# Nanobody recognition of a GntR family regulator

The target was a GntR family transcriptional regulator from Actinomycetes, possibly one domain of the full protein. Its site was largely helical, with charged and nonpolar side chains close together.

Target sequence: MVDRSLPLGPYAAVFAPLPAEGRAEAVTRRLGEAIALGLLPDGCMLPHEGDLADRFGVATVTVREALGALREADLIVTRRGRGGGSFVRSPADGGRAAMLARLAHLGLGDLRDLADHYTAISGRCAYLAAERADEDDLTRLHRLAAQRAAPDEPGGIPRLEGNFHLELAAVAQSARLTREEMALQRQAGPLLWLAHAEAGGAAATTAAHERIASAVAGGDPGTARARAEDHVSELFDSVRTLHRHARGSRTRRTP

Starting nanobody: EVQLVESGGRLVRTGGSLRLSCAASHFTVSAAAMGWFRQAPGKEREVVAAIDGMIGLFHHADFVKGRFTISRDNAKNTVYLQMNSLKPEDTAVYYCAARFGIGMDGAYEYWGQGTQVTVSS

Co-folded model of the target and the binder:
Amino acid sequence: MVDRSLPLGPYAAVFAPLPAEGRAEAVTRRLGEAIALGLLPDGCMLPHEGDLADRFGVATVTVREALGALREADLIVTRRGRGGGSFVRSPADGGRAAMLARLAHLGLGDLRDLADHYTAISGRCAYLAAERADEDDLTRLHRLAAQRAAPDEPGGIPRLEGNFHLELAAVAQSARLTREEMALQRQAGPLLWLAHAEAGGAAATTAAHERIASAVAGGDPGTARARAEDHVSELFDSVRTLHRHARGSRTRRTP
Amino acid sequence: EVQLVESGGRLVRTGGSLRLSCAASHFTVSAAAMGWFRQAPGKEREVVAAIDGMIGLFHHADFVKGRFTISRDNAKNTVYLQMNSLKPEDTAVYYCAARFGIGMDGAYEYWGQGTQVTVSS
């Protein structure tokens, strides 16, 4: 079988456990949004039903129901037999149209609140990582900071940002902060990465990650936090620009 | 002050049909993910159907597949649940719910007060 399955580590936020209401609708929503927003590579094979059920904390029949809904929405195509499975059908625009439509409905206050929350979590993770990283942590963090995405790779920028920030949270050694970071990557990650990619920000993202990793390696918590906060500020500057464009292109609505 | 108001619940006989309506105020249904949920006495609330037209996503629970259909009317800012071939086990309070926002994993934050559907033998 040609292994087109996703490496689960880099996409941990997408496959994180579902809340107590983890019914078929929740699985459908989680996977459908990830596909429609371009987070899962086109043509990749989803984990098998049993693995999905284990990761989401739901019964296998629940996953099967959700996969049916995804097929009906044309978000996956299923191949029977040996080597079969469910294969992702990502949008050609990498999810840009869907994300812009969602962004146009957010108010500026909502964006500011999200930015403040993201800044608080990312900054604190960087601070603690600088206090707590061991040699193996630093090796992994530097490797992630050096990663590059192809300019036209659907989902590439979200992968870079998510991988780095989730590793930073892991090095911070706080289960609560890791859960918050995973939630932020699901809530804001696709948007931040789309906005930054549109601004030509892949190199700036890599540079920011390298600066944070350097401060962590130097054991300098204050500098690590400040660099993480600066990085988040730059990401949200790009979001505000994209938000302005998305709202400017919509028809004015009456109450 | 988002509001969702369900209507249309009543007593019907087994095999009958019913359409529930959910009128939304202070947001546009096309901008939200909308769902129908139900809760029978002594049971947990469960999703019946959901629609997010912005990203082309539909879901109907397997226990209602082929019998119930979620739809929306953007001009009336209303979401519907068409219920056919009703069974006594469909007896429940039906709730309309909405989630509005960006990203994944948003909880349904806005709920109506519910409408009772009773299916007699």
């Amino acid at each position: 079988m040609v292994d087109r399955s996703l490496p689960l580590g880099p996409y941990a936020a997408v496959f994180a456990p579902l809340p107590a209401e983890g019914r078929a609708e929740a699985v459908t929503r989680r996977l459908g949004e990830a596909i429609a927003l371009g987070l899962l590579p086109d043509g990749c094979m989803l984990p098998h039903e049993g693995d999905l059920a284990d990761r989401f904390g739901v019964a296998t029949v629940t996953v099967r129901e959700a996969l049916g809904a995804l097929r009906e929405a044309d978000l996956i195509v299923t191949r029977r037999g040996r080597g079969g499975g469910s294969f992702v059908r990502s949008p050609a625009d990498g999810g840009r149209a869907a994300m812009l439509a969602r962004l146009a409905h957010l108010g500026l206050g909502d964006l500011r609140d999200l930015a403040d929350h993201y800044t608080a979590i990312s900054g604190r993770c960087a601070y603690l990582a600088a206090e707590r990283a061991d040699e193996d942590d630093l090796t992994r963090l530097h490797r992630l900071a050096a990663q590059r995405a192809a300019p036209d790779e659907p989902g590439g920028i979200p992968r870079l940002e998510g991988n780095f920030h989730l590793e930073l949270a892991a090095v911070a050694q706080s289960a609560r902060l890791t859960r918050e970071e995973m939630a932020l990557q699901r809530q804001a990650g696709p948007l931040l990465w789309l906005a930054h990619a549109e601004a030509g920000g892949a190199a700036a993202t890599t540079a920011a990650h390298e600066r944070i990793a350097s401060a962590v390696a130097g054991g300098d918590p204050g500098t690590a936090r400040a660099r993480a906060e600066d990085h988040v500020s730059e990401l949200f500057d790009s979001v505000r620009t994209l938000h302005r464009h998305a709202r400017g292109s919509r028809t004015r609505r009456t109450p | 002050e988002v509001q969702l108001v369900e209507s249309g619940g009543r007593l019907v006989r087994t095999g009958g049909s019913l359409r529930l309506s959910c009128a939304a105020s202070h947001f546009t249904v096309s901008a939200a993910a909308m769902g129908w949920f139900r809760q029978a006495p002594g049971k947990e609330r469960e999703v019946v159907a959901a629609i997010d037209g912005m990203i082309g996503l539909f879901h109907h629970a397997d226990f209602v597949k082929g019998r119930f259909t979620i739809s929306r009317d953007n001009a009336k800012n209303t979401v519907y649940l068409q219920m056919n071939s009703l069974k006594p086990e469909d007896t429940a309070v039906y709730y309309c719910a909405a989630r509005f926002g960006i990203g994944m994993d948003g909880a349904y934050e806005y709920w109506g007060q519910g409408t009772q559907v009773t299916v007699s033998s």

None of these binders was made or assayed, and all structures and binding effects were computed. Residues are numbered sequentially along each chain, without an antibody scheme. Each mutant was compared with the incumbent, the best design up to that point.

## 1. R99D

Arg99, in the binder's CDR3, formed a salt bridge with target Glu33, but also lay against target Arg29 and near target Arg102. The sequence containing R99D was predicted to bind more tightly and became the incumbent.

Asp99 paired with target Arg29, and the pose shifted: binder His59 reached target Glu65, while contacts made by binder Ala31, Val47 and Met104 were lost. Turning repulsion into attraction beside the arginines probably outweighed the loss of the old bridge.

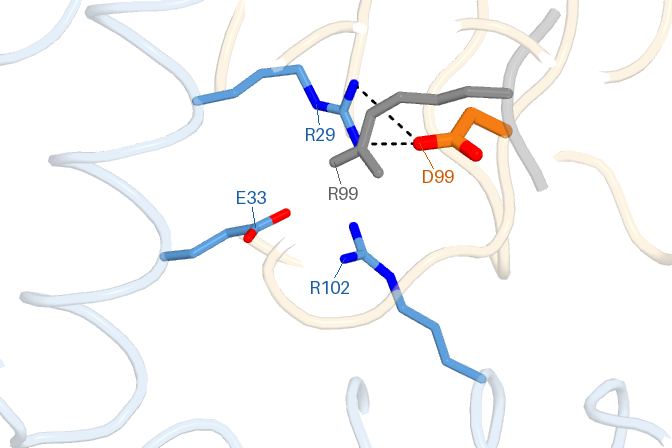
R99D with target Arg29, Glu33 and Arg102, showing the old side chain in gray, the new in orange and target residues in blue. Here and below, any dashes link polar atoms that lie close in one sampled model; a bond that most other predictions lack is treated as absent in the text.

## 2. F100L

Phe100 of CDR3 rested against target His105. For the binder carrying F100L, predicted association was strongly disfavored relative to the incumbent.

The mutant could not be placed reliably on the target. Leucine remains hydrophobic but lacks a flat ring, which may have been needed to meet the histidine or to shape the loop.

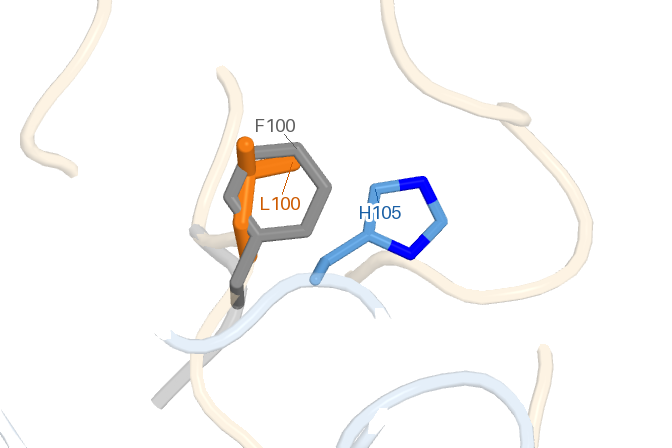
F100L laid onto the earlier design's pose, with target His105.

## 3. D105Q

Asp105 of CDR3 formed salt bridges with target Arg30 and Arg186 and touched target Leu18 and Pro19. Following D105Q, the binder was expected to bind less tightly.

Gln105 made a backbone hydrogen bond with target Arg29, and binder Met104 gained contacts with target Arg30 and Ala34. These apparently did not repay the loss of a negative charge between the arginines.

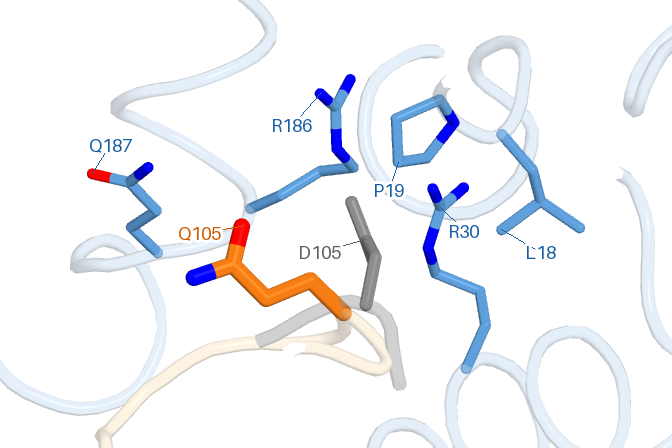
D105Q with target Leu18, Pro19, Arg30, Arg186 and Gln187.

## 4. G56Y

Gly56 of CDR2 only grazed target Ala73. Under G56Y, the computed affinity hardly moved, and the incumbent was kept.

Tyr56 was equally marginal, although binder His59 gained a hydrogen bond to target Thr28. The ring probably found room at the edge of the interface but little surface to cover.

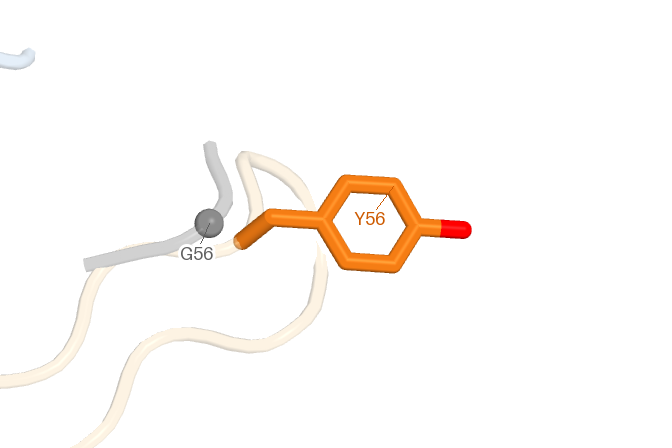
G56Y, with no target residue near enough to draw.

## 5. I102R

Ile102 of CDR3 nestled among target Met99, Pro190 and Leu191. When I102R was set against the incumbent, its predicted binding was judged far worse.

No dependable pose emerged. A likely cause was the cost of stripping water from a charged group in a nonpolar pocket, perhaps compounded by the target's nearby Arg102.

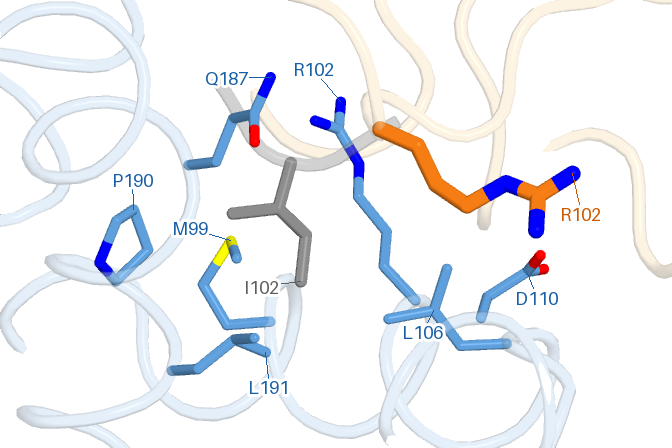
I102R laid onto the earlier design's pose, with target Met99, Arg102, Leu106, Asp110, Gln187, Pro190 and Leu191.

## 6. F58K

Phe58 of CDR2 made only glancing contact with target Ala69. The F58K mutant was modelled as associating more readily and became the incumbent.

Lys58 likewise scarcely reached the target. Elsewhere, binder Val47 met target Glu25 and binder Met54 met target Gly95 and Met99, while binder Asp52 lost its salt bridge to target Arg102. The benefit may have been indirect, since the lysine's own contacts did not explain it.

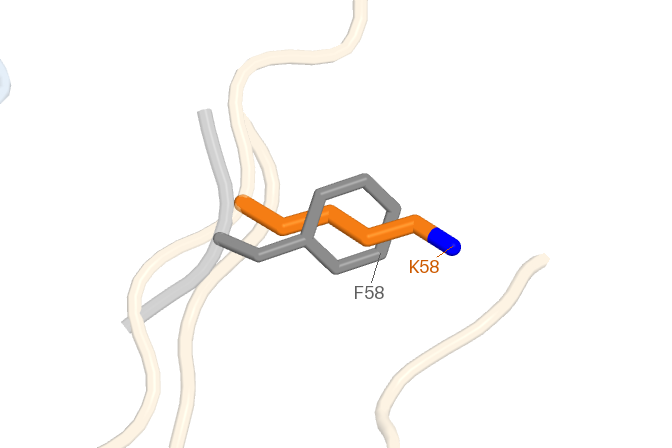
F58K, with no target residue close enough to show.

## 7. A31H

Ala31 of CDR1 lay against target Ala101. The sequence containing A31H was predicted to bind more tightly, and the change was carried forward.

His31 spanned target Ala98 and Ala101. Binder Met104 gained contact with target Pro190 and a hydrogen bond between its backbone and that of target Arg186, although binder Lys65 lost a salt bridge to target Glu72. The ring plausibly filled space that the small target side chains left open.

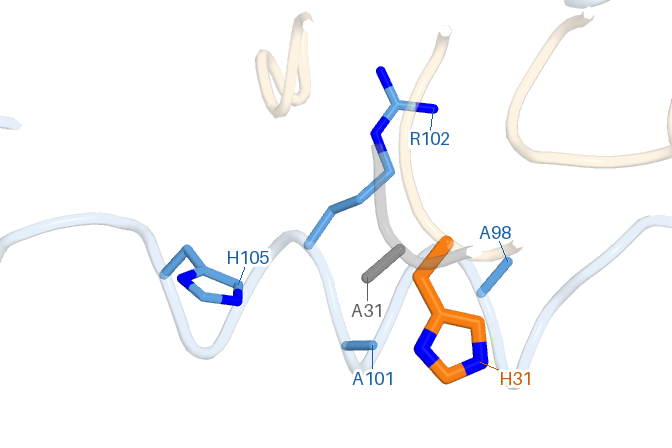
A31H with target Ala98, Ala101, Arg102 and His105.

## 8. A107E

Ala107 of CDR3 had no persistent contact with the target. For the binder carrying A107E, predicted association was about on par with the incumbent, and the change was not retained.

Glu107 touched target Pro19, but binder Asp105 lost its bridge to target Arg30, and binder Met104 its backbone bond to target Arg186. Gains here and in CDR2 seem to have roughly balanced those losses.

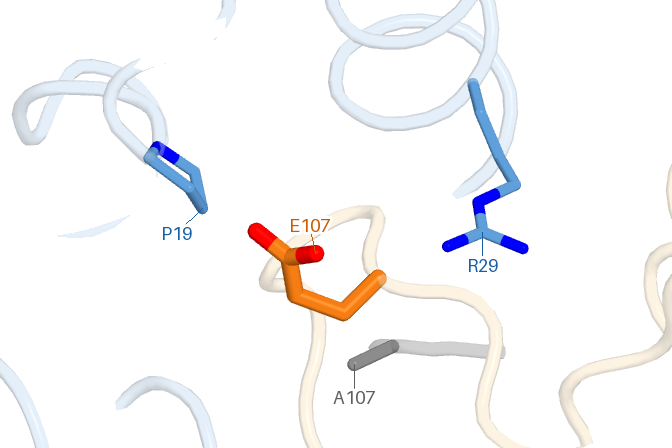
A107E with target Pro19 and Arg29.

## 9. H31Q

The incumbent's His31 covered target Ala98 and Ala101. Following H31Q, the binder was expected to bind much less tightly.

Gln31 left those alanines and merely brushed target His105, and the backbone bond between binder Met104 and target Arg186 disappeared. Since alanine and glutamine both trailed histidine, ring shape probably mattered more than length or polarity alone.

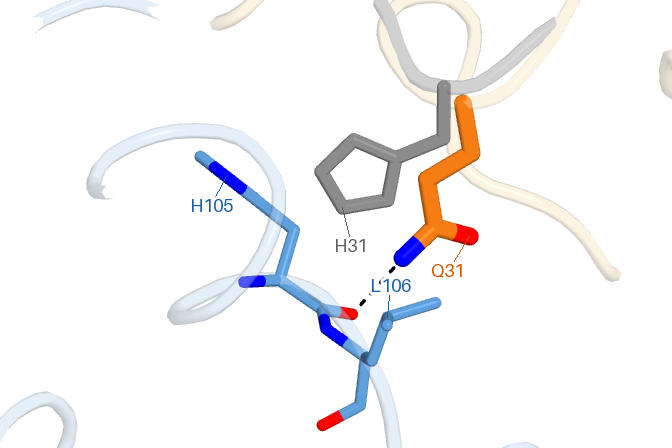
H31Q with target His105 and Leu106, the old binder laid onto the new pose.

## 10. H59W

His59 of CDR2 contacted target Ala24, Glu25, Thr28 and Glu65, hydrogen bonding to the threonine and to Glu65. Under H59W, the computed affinity moved downward.

Trp59 still lay against target Ala24, Glu25 and Thr28 but made no hydrogen bonds to them, and both it and binder Asp62 lost contacts with target Glu65. The bulkier indole, with a single nitrogen, apparently could not reproduce the polar links of histidine.

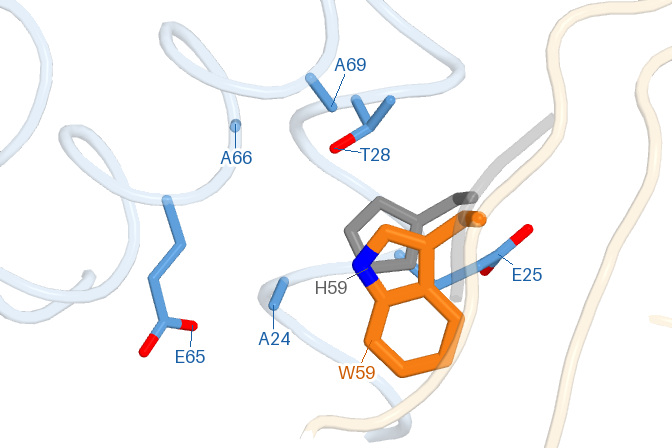
H59W with target Ala24, Glu25, Thr28, Glu65, Ala66 and Ala69.

## 11. Y108V

Tyr108 of CDR3 leaned on target Glu25 and hydrogen bonded to both it and target Arg29. Compared with the incumbent, the Y108V mutant's predicted binding was judged far worse.

Its position on the target was uncertain. Valine is short and has no hydroxyl, so it presumably could supply neither the reach nor the hydrogen bonds of tyrosine.

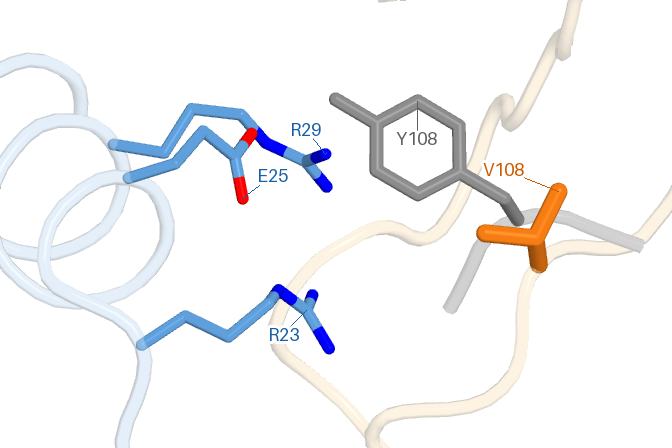
Y108V laid onto the earlier design's pose, with target Arg23, Glu25 and Arg29.

## 12. I102D

In the incumbent, Ile102 now sat among target Met99, Leu103 and Leu191. The I102D mutant was modelled as associating far less readily.

No trustworthy pose was obtained. With side chains of either charge faring badly here, the simplest inference was that the pocket needed a nonpolar occupant.

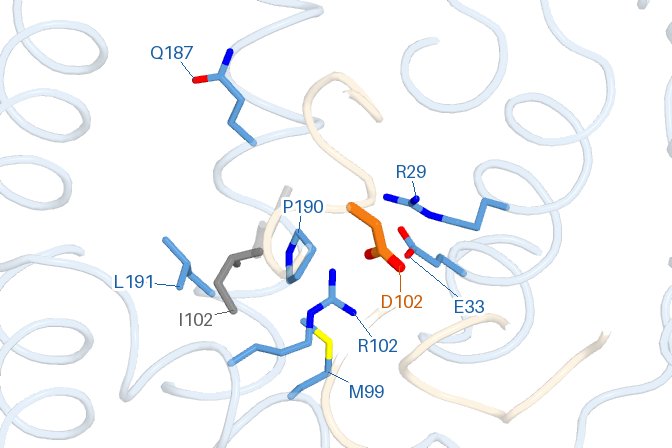
I102D laid onto the earlier design's pose, with target Arg29, Glu33, Met99, Arg102, Gln187, Pro190 and Leu191.

## 13. F27T

Phe27 of CDR1 only skimmed target His105. The sequence containing F27T was predicted to bind more loosely.

Thr27 made no lasting contact, while binder Ile55 left target Gly94 and binder Met54 reached target Ala98. These small differences did not explain the decline; the phenylalanine may have supported CDR1 from within the nanobody.

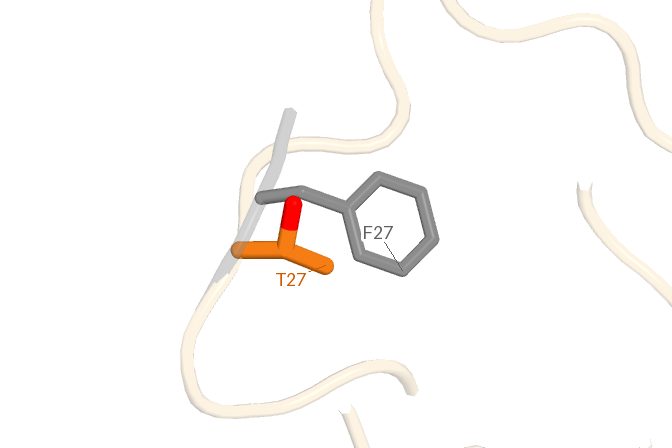
F27T, the old binder laid onto the new pose, with no target residue near enough to draw.

## 14. Y108R

Binder Tyr108 still linked target Glu25 and Arg29 through hydrogen bonds. For the binder carrying Y108R, predicted association was strongly disfavored.

The complex could not be modelled with confidence. Arginine might in principle pair with target Glu25, but would bring positive charge close to target Arg29. Together with the valine mutant, this suggested a need for an uncharged ring with a polar tip.

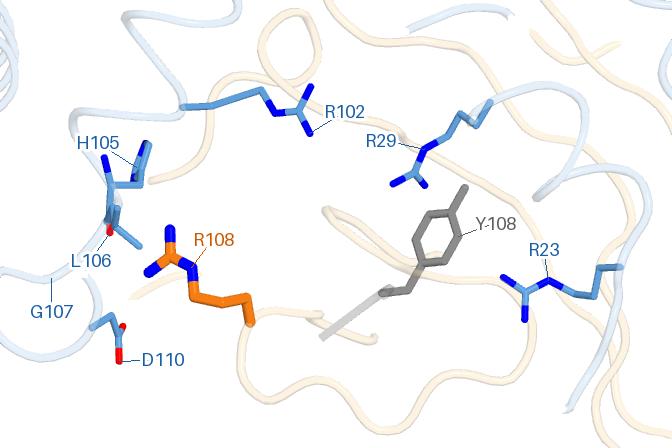
Y108R laid onto the earlier design's pose, with target Arg23, Arg29, Arg102, His105, Leu106, Gly107 and Asp110.

## The final design and the target's preferences

The best design carried R99D/F58K/A31H. It was predicted to bind far better than the starting nanobody, and its interface was modelled with confidence.

Final nanobody: EVQLVESGGRLVRTGGSLRLSCAASHFTVSHAAMGWFRQAPGKEREVVAAIDGMIGLKHHADFVKGRFTISRDNAKNTVYLQMNSLKPEDTAVYYCAADFGIGMDGAYEYWGQGTQVTVSS

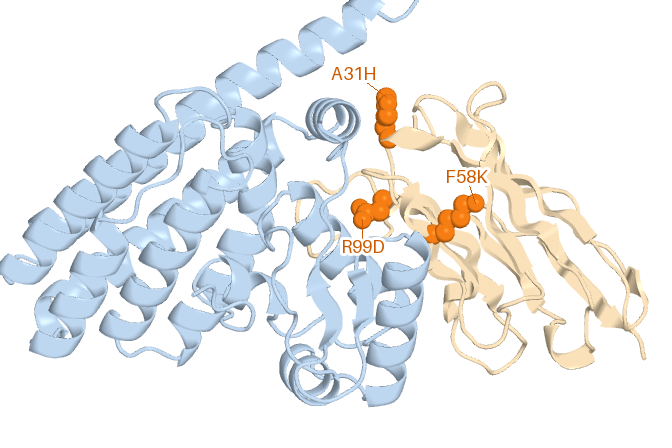
The whole final complex, with the target in pale blue, the binder in pale orange and the side chains of R99D/F58K/A31H as orange spheres.

The predictions favored a CDR3 that met the target's arginines with acids: binder Asp99 against target Arg29, and binder Asp105 between target Arg30 and Arg186. They also favored nonpolar Ile102 in the pocket of target Met99, Leu103 and Leu191, aromatic Phe100 against target His105, and Tyr108 bridging target Glu25 and Arg29. Binder Met104, Met54 and Ile55 were well embedded in the interface but were never varied.

Outside CDR3, the predictions favored histidine at binder position 31, over target Ala98 and Ala101, and at position 59, bonded to target Thr28 and Glu65. Lysine was preferred to phenylalanine at 58 for no evident direct reason, while the changes at 56 and 107 made little difference. The features to avoid in the binder, by the same predictions, were any charge at 102, arginine at 99 or 108, loss of the acid at 105, tryptophan at 59, and removal of the rings at 27, 31, 100 and 108.